Nanobody substitutions against a shikimate kinase

The target is shikimate kinase from Candidatus Nomurabacteria: MRKIYYVTGVSGTGKTTVTKELNKRGIFAIDQDSKEYGLCSWKHNKTMRNAKFEYGIGKEFLEANDWYCDIEKLKKILNENEKISFVCGVSANQDEYLNLFDKVFLLQCPLETLVKRIDEREDHQFGKHQSEKEHILNWYKDFPQNLIDKGAIVINNINPINIVVDKILKNIS

The starting nanobody, numbered sequentially rather than by an antibody scheme: QVQLQESGGGLVQAGGSLRLSCAVSGIFVSRLTIYWYRQAPGKQRELVAIIYRNGKTEYADSAKGRFTISRDNTKNTVYLQMDNLKPEDTAVYYCNAIRRMFSYWGQGTQVTVSS

Computed backbone of the complex, before any changes:
């Protein structure tokens, strides 16, 4: 029976690692950020024109541009699989397509862990101003809570990956 | 920089109506998902209504049929029309805007419904 599941979370919660473990177990799982499928691209917030992310571009790019999923391409890929499918990622427009999925999983880590991972990663930029940093930290709290309020199944990513994925699969059996 | 400012709160008799506004500056309101939350003293903050970037709306069960969220892109403002108000609607009402990597909050507006 075809079942479609979404695994999401803020940056640093282990979405890519979960994708790889699911694939290792022979389960169809798509990394939403992978170039293999071409599902998502950067687009300018005001114009919706394509934008190109390059390393070294500062927070100004992240403030002006968002990561958008091509919903029609996503539907096409999911409709071609007759078994269980996972899509792992986050996009600016995910509220428009989460209703396609039978269940939504939310990966969480302790906030202090996420803050440390952000400080260490090049693909995250803290703002130049305290108010911008506050808004980013608010997102790390508010985005997960918004999904919890909508019935997302919380998976704490504080264990080895095999245990984390076991917990996900237990919720679909 | 993005800022949210709520207005339209006040004191109203049970059965009355209020319209709350969430004025947005620094970004087109159509680029945001806007949430209305409320928080009564000693209670957890609760969701009231959502308007998505594409204009689709959702409501909490407590708001359905009485509250309407809407957006005016020319005024860059989201509204919450609250009809048939009840004393249990008494709370501070907040607008919240979320986009990827950023979450913005207003300062809140008090709504008080007397019996």
């Amino acid at each position: 029976m075809r079942k479609i599941y979404y695994v999401t979370g803020v940056s640093g919660t282990g979405k890519t690692t979960v994708t790889k473990e699911l694939n290792k177990r022979g389960i169809f799982a798509i990394d939403q950020d992978s170039k293999e499928y071409g599902l998502c691209s950067w687009k300018h917030n005001k114009t919706m024109r394509n934008a190109k992310f390059e390393y070294g571009i500062g927070k100004e790019f992240l403030e002006a541009n968002d990561w958008y999923c091509d919903i029609e391409k996503l539907k096409k890929i999911l409709n071609e699989n007759e078994k269980i499918s996972f899509v792992c990622g986050v996009s600016a427009n995910q509220d428009e397509y989460l209703n396609l999925f039978d269940k939504v999983f939310l990966l969480q880590c302790p906030l202090e862990t996420l803050v440390k991972r952000i400080d260490e990663r090049e693909d995250h930029q803290f703002g130049k101003h305290q108010s911008e940093k506050e808004h980013i930290l608010n997102w790390y709290k508010d985005f997960p809570q918004n999904l919890i309020d909508k019935g997302a199944i919380v998976i704490n990513n504080i264990n080895p990956i095999n245990i984390v994925v076991d917990k996900i699969l237990k919720n679909i059996s | 920089q993005v800022q949210l400012q709520e207005s339209g709160g006040g004191l109203v008799q049970a059965g009355g109506s209020l319209r709350l506004s969430c004025a947005v500056s620094g970004i087109f309101v159509s680029r945001l998902t806007i949430y209305w939350y409320r928080q009564a003293p000693g209670k957890q903050r609760e969701l009231v209504a959502i308007i998505y970037r594409n204009g689709k709306t959702e409501y909490a069960d407590s708001a359905k049929g009485r509250f309407t969220i809407s957006r005016d892109n020319t005024k860059n403002t989201v509204y919450l029309q609250m009809d048939n108000l009840k004393p249990e609607d008494t709370a501070v009402y907040y607008c919240n805007a979320i986009r990827r990597m950023f979450s913005y909050w207003g300062q809140g507006t008090q709504v008080t419904v007397s019996s």

Every structure and outcome here is a computed prediction, untested by experiment.

Round 1. If the binder undergoes F102N, its complex with the target is predicted to form less readily. In the starting design, our template, Phe102 of CDR3 rests against His135 and Ile136 on a target helix. With asparagine, no reliable pose emerges. A small polar amide probably cannot replace the ring's broad nonpolar surface.

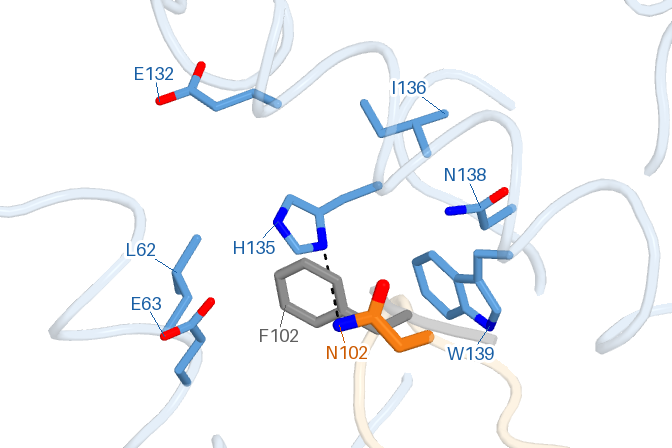
F102N, with the old side chain gray, the new one orange and target residues, including His135 and Ile136, blue. The close-ups each come from a single predicted structure, whose polar contacts are dashed; the description keeps to bonds found in a majority of the models.

Round 2. Honestly, the M101L mutant looks like a step backward in the prediction. Met101, also in CDR3, lies against the target's Leu62 and Trp139. Leucine is hydrophobic too, yet this variant has no dependable placement. The old contacts don't explain why, and we keep the template.

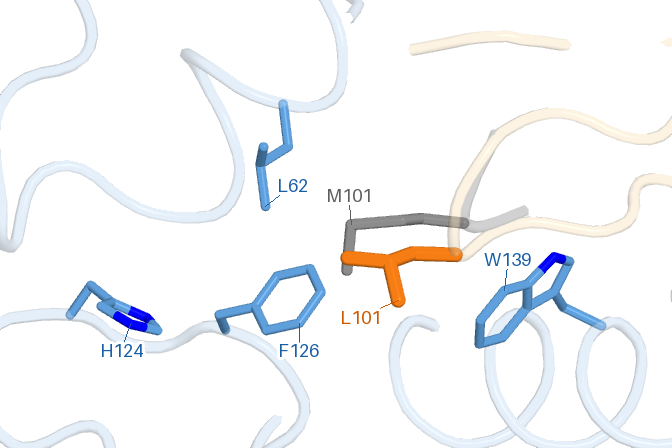
M101L beside the target's Leu62, Phe126 and Trp139.

Round 3. The Y104M variant's predicted engagement with the target fades. Tyr104 of CDR3 leans on the target's His135, whereas methionine leaves the pose uncertain. A flat ring may suit that histidine better than a flexible chain does.

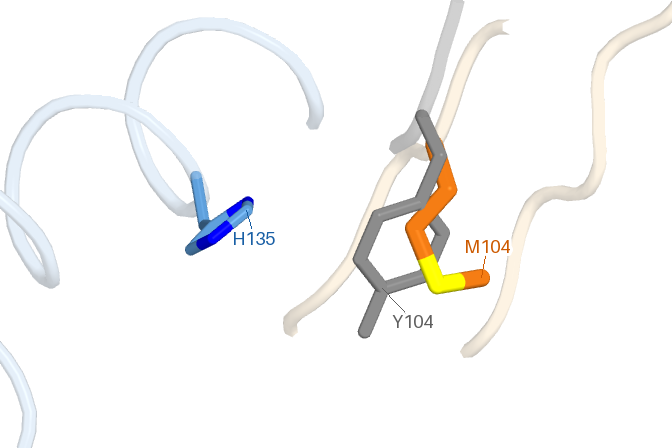
Y104M beside the target's His135.

Round 4. With R99K, we expect the complex to form less readily. Arg99 of CDR3 makes a salt bridge to the target's Asp66 and hydrogen bonds to the backbone of its Leu62 and Glu63. Lysine keeps the charge but yields no trustworthy pose. I infer that arginine's branched tip matters, since it can reach several acceptors at once.

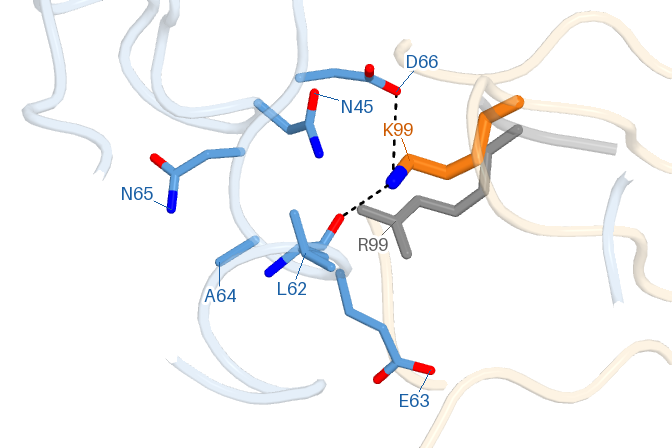
R99K with the target's Leu62, Glu63 and Asp66.

Round 5. The modelled N96D mutant looks like a setback. Asn96 of CDR3 only grazes the target's Asp142, and with aspartate the binder has no convincing position. Placing one negative charge near another could account for that, so even a marginal contact may restrict what fits.

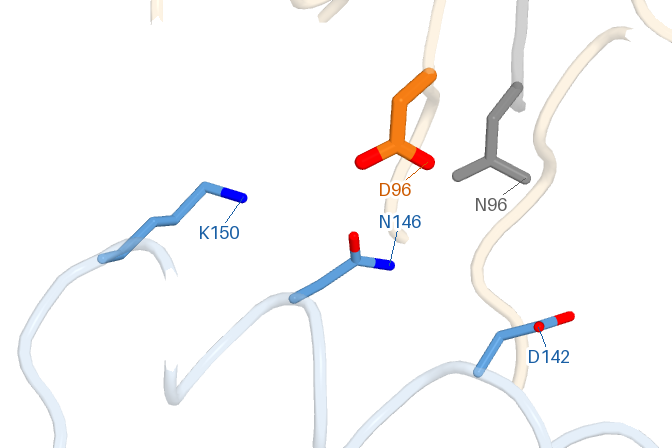
N96D near the target's Asp142, Asn146 and Lys150.

Round 6. With Y52V, R53S and M101L together, predicted engagement intensifies, and this becomes the template. In CDR2, Tyr52 lay against the target's Asp95 and hydrogen bonded to its Lys150; valine instead sits against Asp95 and Glu96. Ser53 trades arginine's hydrogen bond to the target's Tyr68 for one to Glu96. Leu101 keeps methionine's partners, Leu62 and Trp139.

Elsewhere, the binder's Thr33 meets Asp95, its Ile50 meets Lys150, and its Tyr37 bonds to Asp149. Its Tyr35 loses a bond to Asn146, and its Arg100 leaves Trp67 and Ala92. Smaller CDR2 side chains may let the binder settle differently. Since M101L alone fared worse, context evidently matters, but we cannot credit any single substitution.

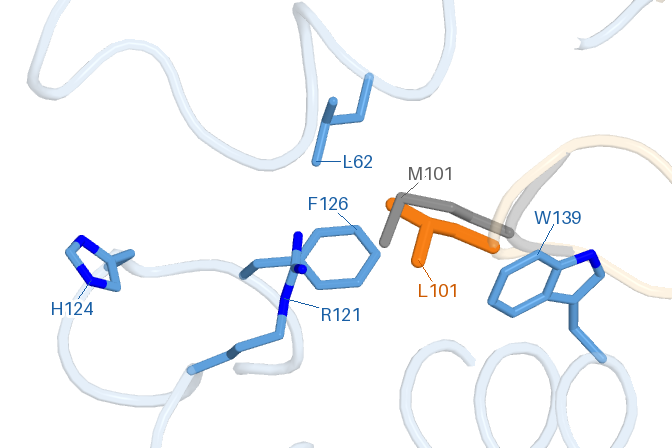
M101L with the target's Leu62, Phe126 and Trp139.

Round 7. If the binder undergoes S103N, the complex is expected to form less readily. Ser103 of CDR3 touches the target's Asn138 and Asp142, hydrogen bonding to the latter. Asparagine keeps all that and adds a bond to Asn138's backbone, while the binder's Arg45 gains a salt bridge to Asp142. These gains don't explain the decline, and serine stays.

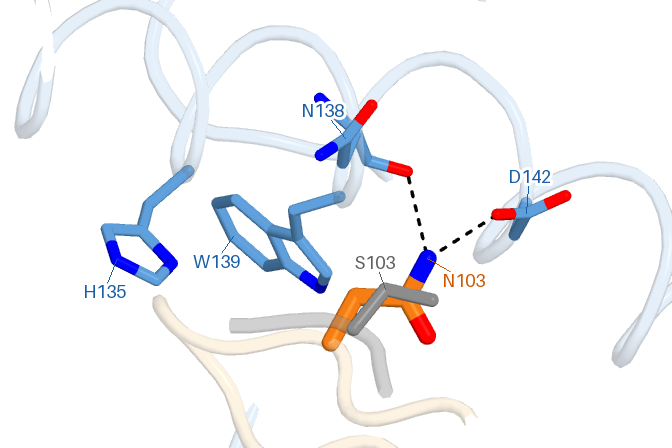
S103N with the target's Asn138 and Asp142.

Round 8. Frankly, the Y35L mutant looks like a large step backward in the prediction. Tyr35 of CDR1 rests on Asn146 of a target helix, and leucine gives no reliable pose. This polar surface may need tyrosine's reach and its combination of ring and hydroxyl.

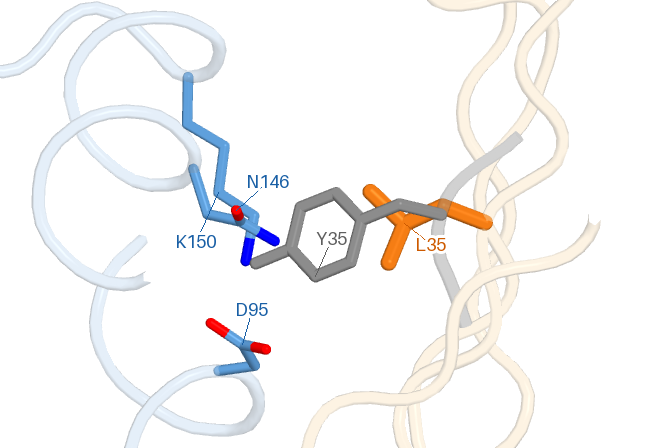
Y35L with the target's Asp95, Asn146 and Lys150.

Round 9. The K56R variant's computed engagement strengthens, making it our template. Lys56 of CDR2 hardly reaches the target's Asn99. Arginine lies against that residue and hydrogen bonds to the backbone of the target's Asp95. The binder's Leu101 also picks up Ile136. Arginine's longer reach and broad, hydrogen-donating tip plausibly secure this edge of the interface.

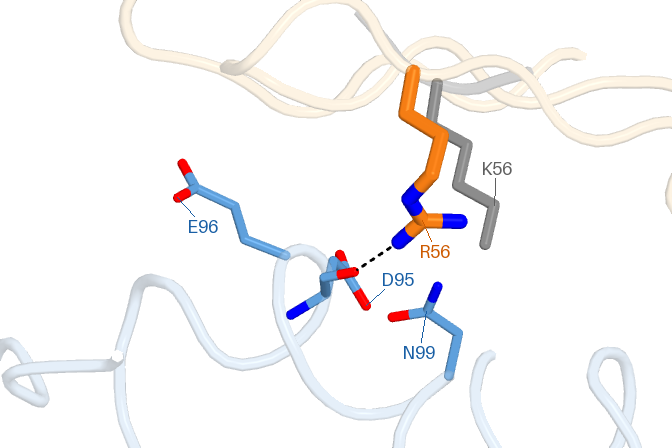
K56R with the target's Asp95, Glu96 and Asn99.

Round 10. If the binder undergoes T33Y, R99N and R100E, the complex is predicted to form far less readily. In the template, Thr33 of CDR1 touches the target's Asp95, Arg100 of CDR3 lies on Trp139, and Arg99 holds Asp66 and the backbone of Leu62 and Glu63. The variant has no credible pose. Losing Arg99 is a suspect, given round 4, but added bulk at 33 or reversed charge at 100 could also contribute.

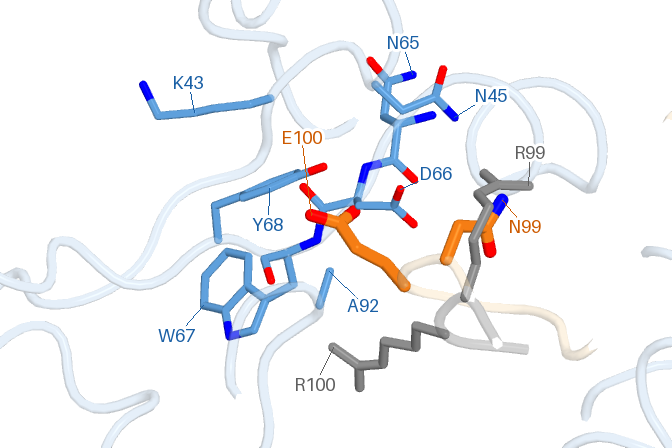
R99N and R100E, laid onto the earlier design's pose, near the target's Asn65, Asp66 and Trp67.

Round 11. The mutant combining R31Y, Y35D and R56F looks like a major predicted setback. In CDR1, Arg31 bonds to the backbone of the target's Asn45 and Lys46; tyrosine keeps only the Lys46 bond. Asp35 gives up tyrosine's bond to the target's Asp95, but bonds to Asn146 and forms a salt bridge with Lys150. Phe56 makes no lasting contact, forfeiting arginine's hold on Asp95 and Asn99. The binder's Asn96 and Arg99 also lose hydrogen bonds. The losses apparently outweigh the new salt bridge, though we cannot apportion the blame.

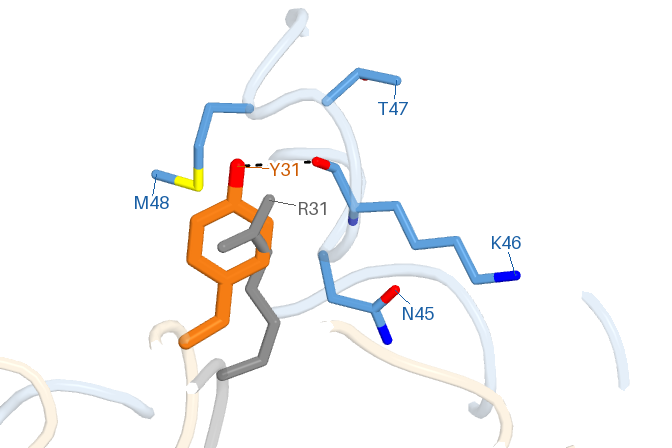
R31Y beside the target's Asn45, Lys46 and Met48.

Round 12. The N54H variant's expected engagement fades sharply. Asn54 of CDR2 sits against the target's Glu96, and histidine leaves no dependable pose. The ring might fit poorly or disturb the loop, but that light contact hardly explains so large an effect.

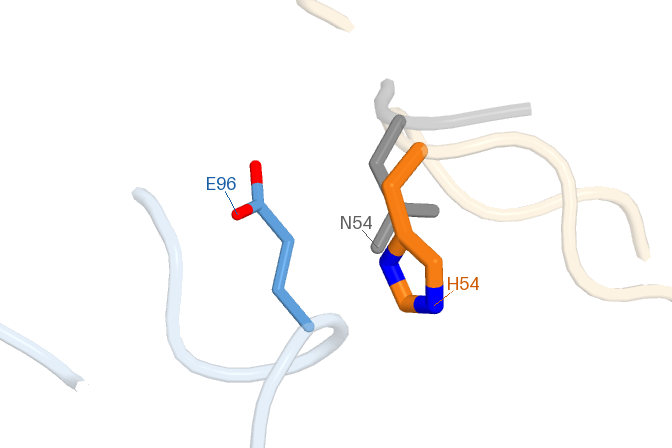
N54H beside the target's Glu96.

Round 13. If the binder undergoes I98V, the complex is predicted to form much more readily, and we adopt this template. Ile98 of CDR3 presses on the target's Asp142, Phe143 and Asn146. Valine, one carbon smaller, keeps Asp142 and Phe143, while the binder's Tyr35 loses its bond to Asp95. The contacts show only losses, so relief of crowding against this helix is just my inference.

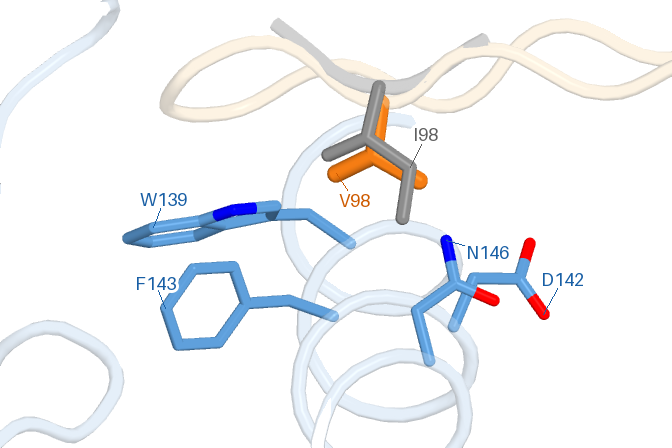
I98V with the target's Asp142, Phe143 and Asn146.

Round 14. Honestly, the modelled V98F mutant looks like a long step backward. Phenylalanine touches the same target residues as valine, Asp142 and Phe143. The binder's Tyr35 gains bonds to Asp95 and Lys150, but CDR3 suffers: Asn96 loses its bond to Asn146, Arg99 its backbone bond to Trp139, and Leu101 its contact with Phe126. With valine ahead of both larger residues, space here seems tight.

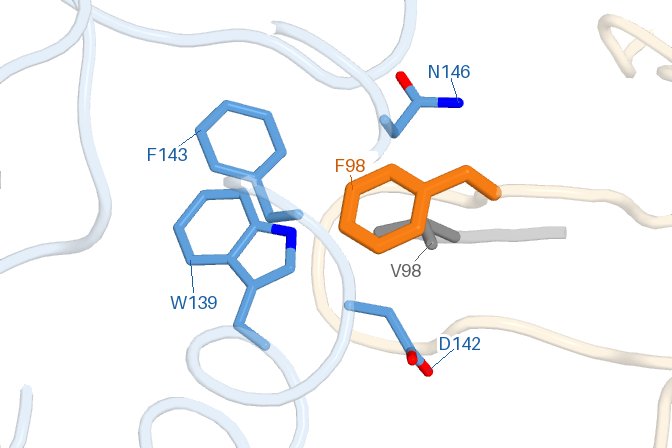
V98F with the target's Trp139, Asp142 and Phe143.

Round 15. The F102H variant's predicted engagement weakens greatly. In this template, Phe102 spans the target's Leu62, Glu63, Phe126 and His135. Histidine retains only His135, albeit with a new hydrogen bond, and the binder's Arg31 loses its bond to Lys46. As with asparagine in round 1, a smaller, more polar side chain seems unable to fill this site.

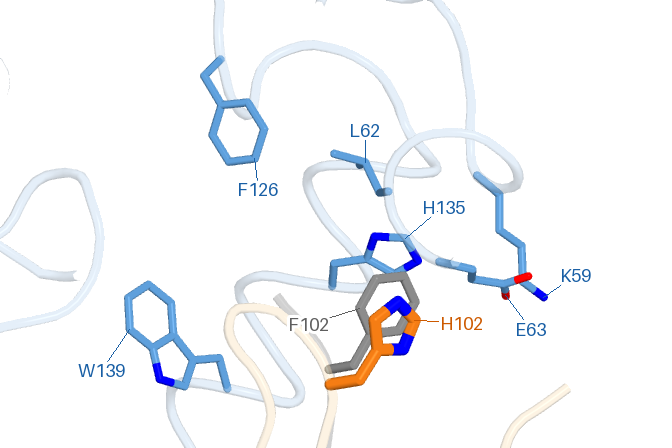
F102H with the target's Leu62, Glu63, Phe126 and His135.

Round 16. With R100Y, we expect the complex to form about as readily. Arg100 lies against the target's Trp139; tyrosine keeps that contact and adds Trp42. Either flat group can presumably rest on tryptophan, so positive charge seems dispensable here. The extra contact brings no clear benefit, and the template stands.

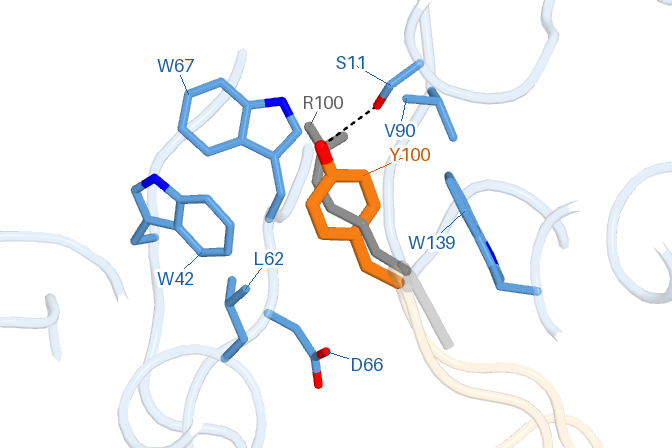
R100Y with the target's Trp42 and Trp139.

The best design carries Y52V, R53S, K56R, I98V and M101L, and is predicted to engage far better than the start, with a confidently modelled interface: QVQLQESGGGLVQAGGSLRLSCAVSGIFVSRLTIYWYRQAPGKQRELVAIIVSNGRTEYADSAKGRFTISRDNTKNTVYLQMDNLKPEDTAVYYCNAVRRLFSYWGQGTQVTVSS

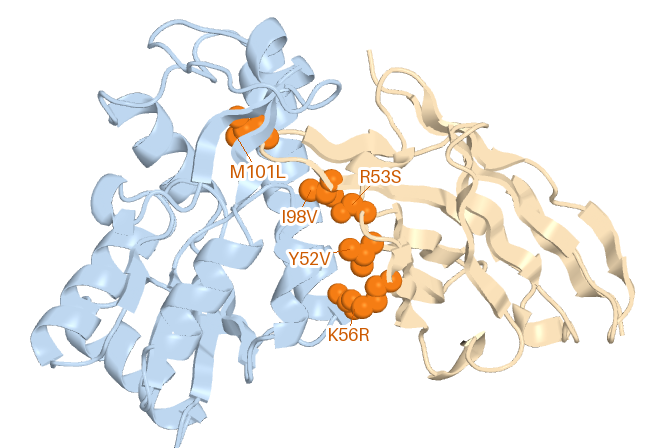
The whole final complex, target pale blue and binder pale orange, with side chains that differ from the start as orange spheres.

So what does this target want? The predictions favor a CDR3 that fits closely against the helix running from His135 to Lys150 and reaches across to Leu62 and Phe126. On the binder, that means a small valine at 98, a hydrophobic residue at 101 and phenylalanine at 102. Arg99 supplies the link to the target's Asp66 and nearby backbone. They also favor keeping Asn96, Ser103 and, judging from the starting design, Tyr104, while position 100 accepts arginine or tyrosine.

In CDR2, they favor arginine at 56 and asparagine at 54, facing the target's Asp95, Glu96 and Asn99. Val52 and Ser53 are supported only as a package with Leu101. In CDR1, tyrosine is preferred at 35, and the binder's Arg31 holds the target's Asn45 and Lys46 backbone, though it is never tested alone.

The predictions discourage bulk at 98, small polar residues at 102, negative charge at 96 and treating lysine as interchangeable with arginine. An added hydrogen bond or salt bridge is no guarantee of improvement; fit across the whole interface appears to matter more.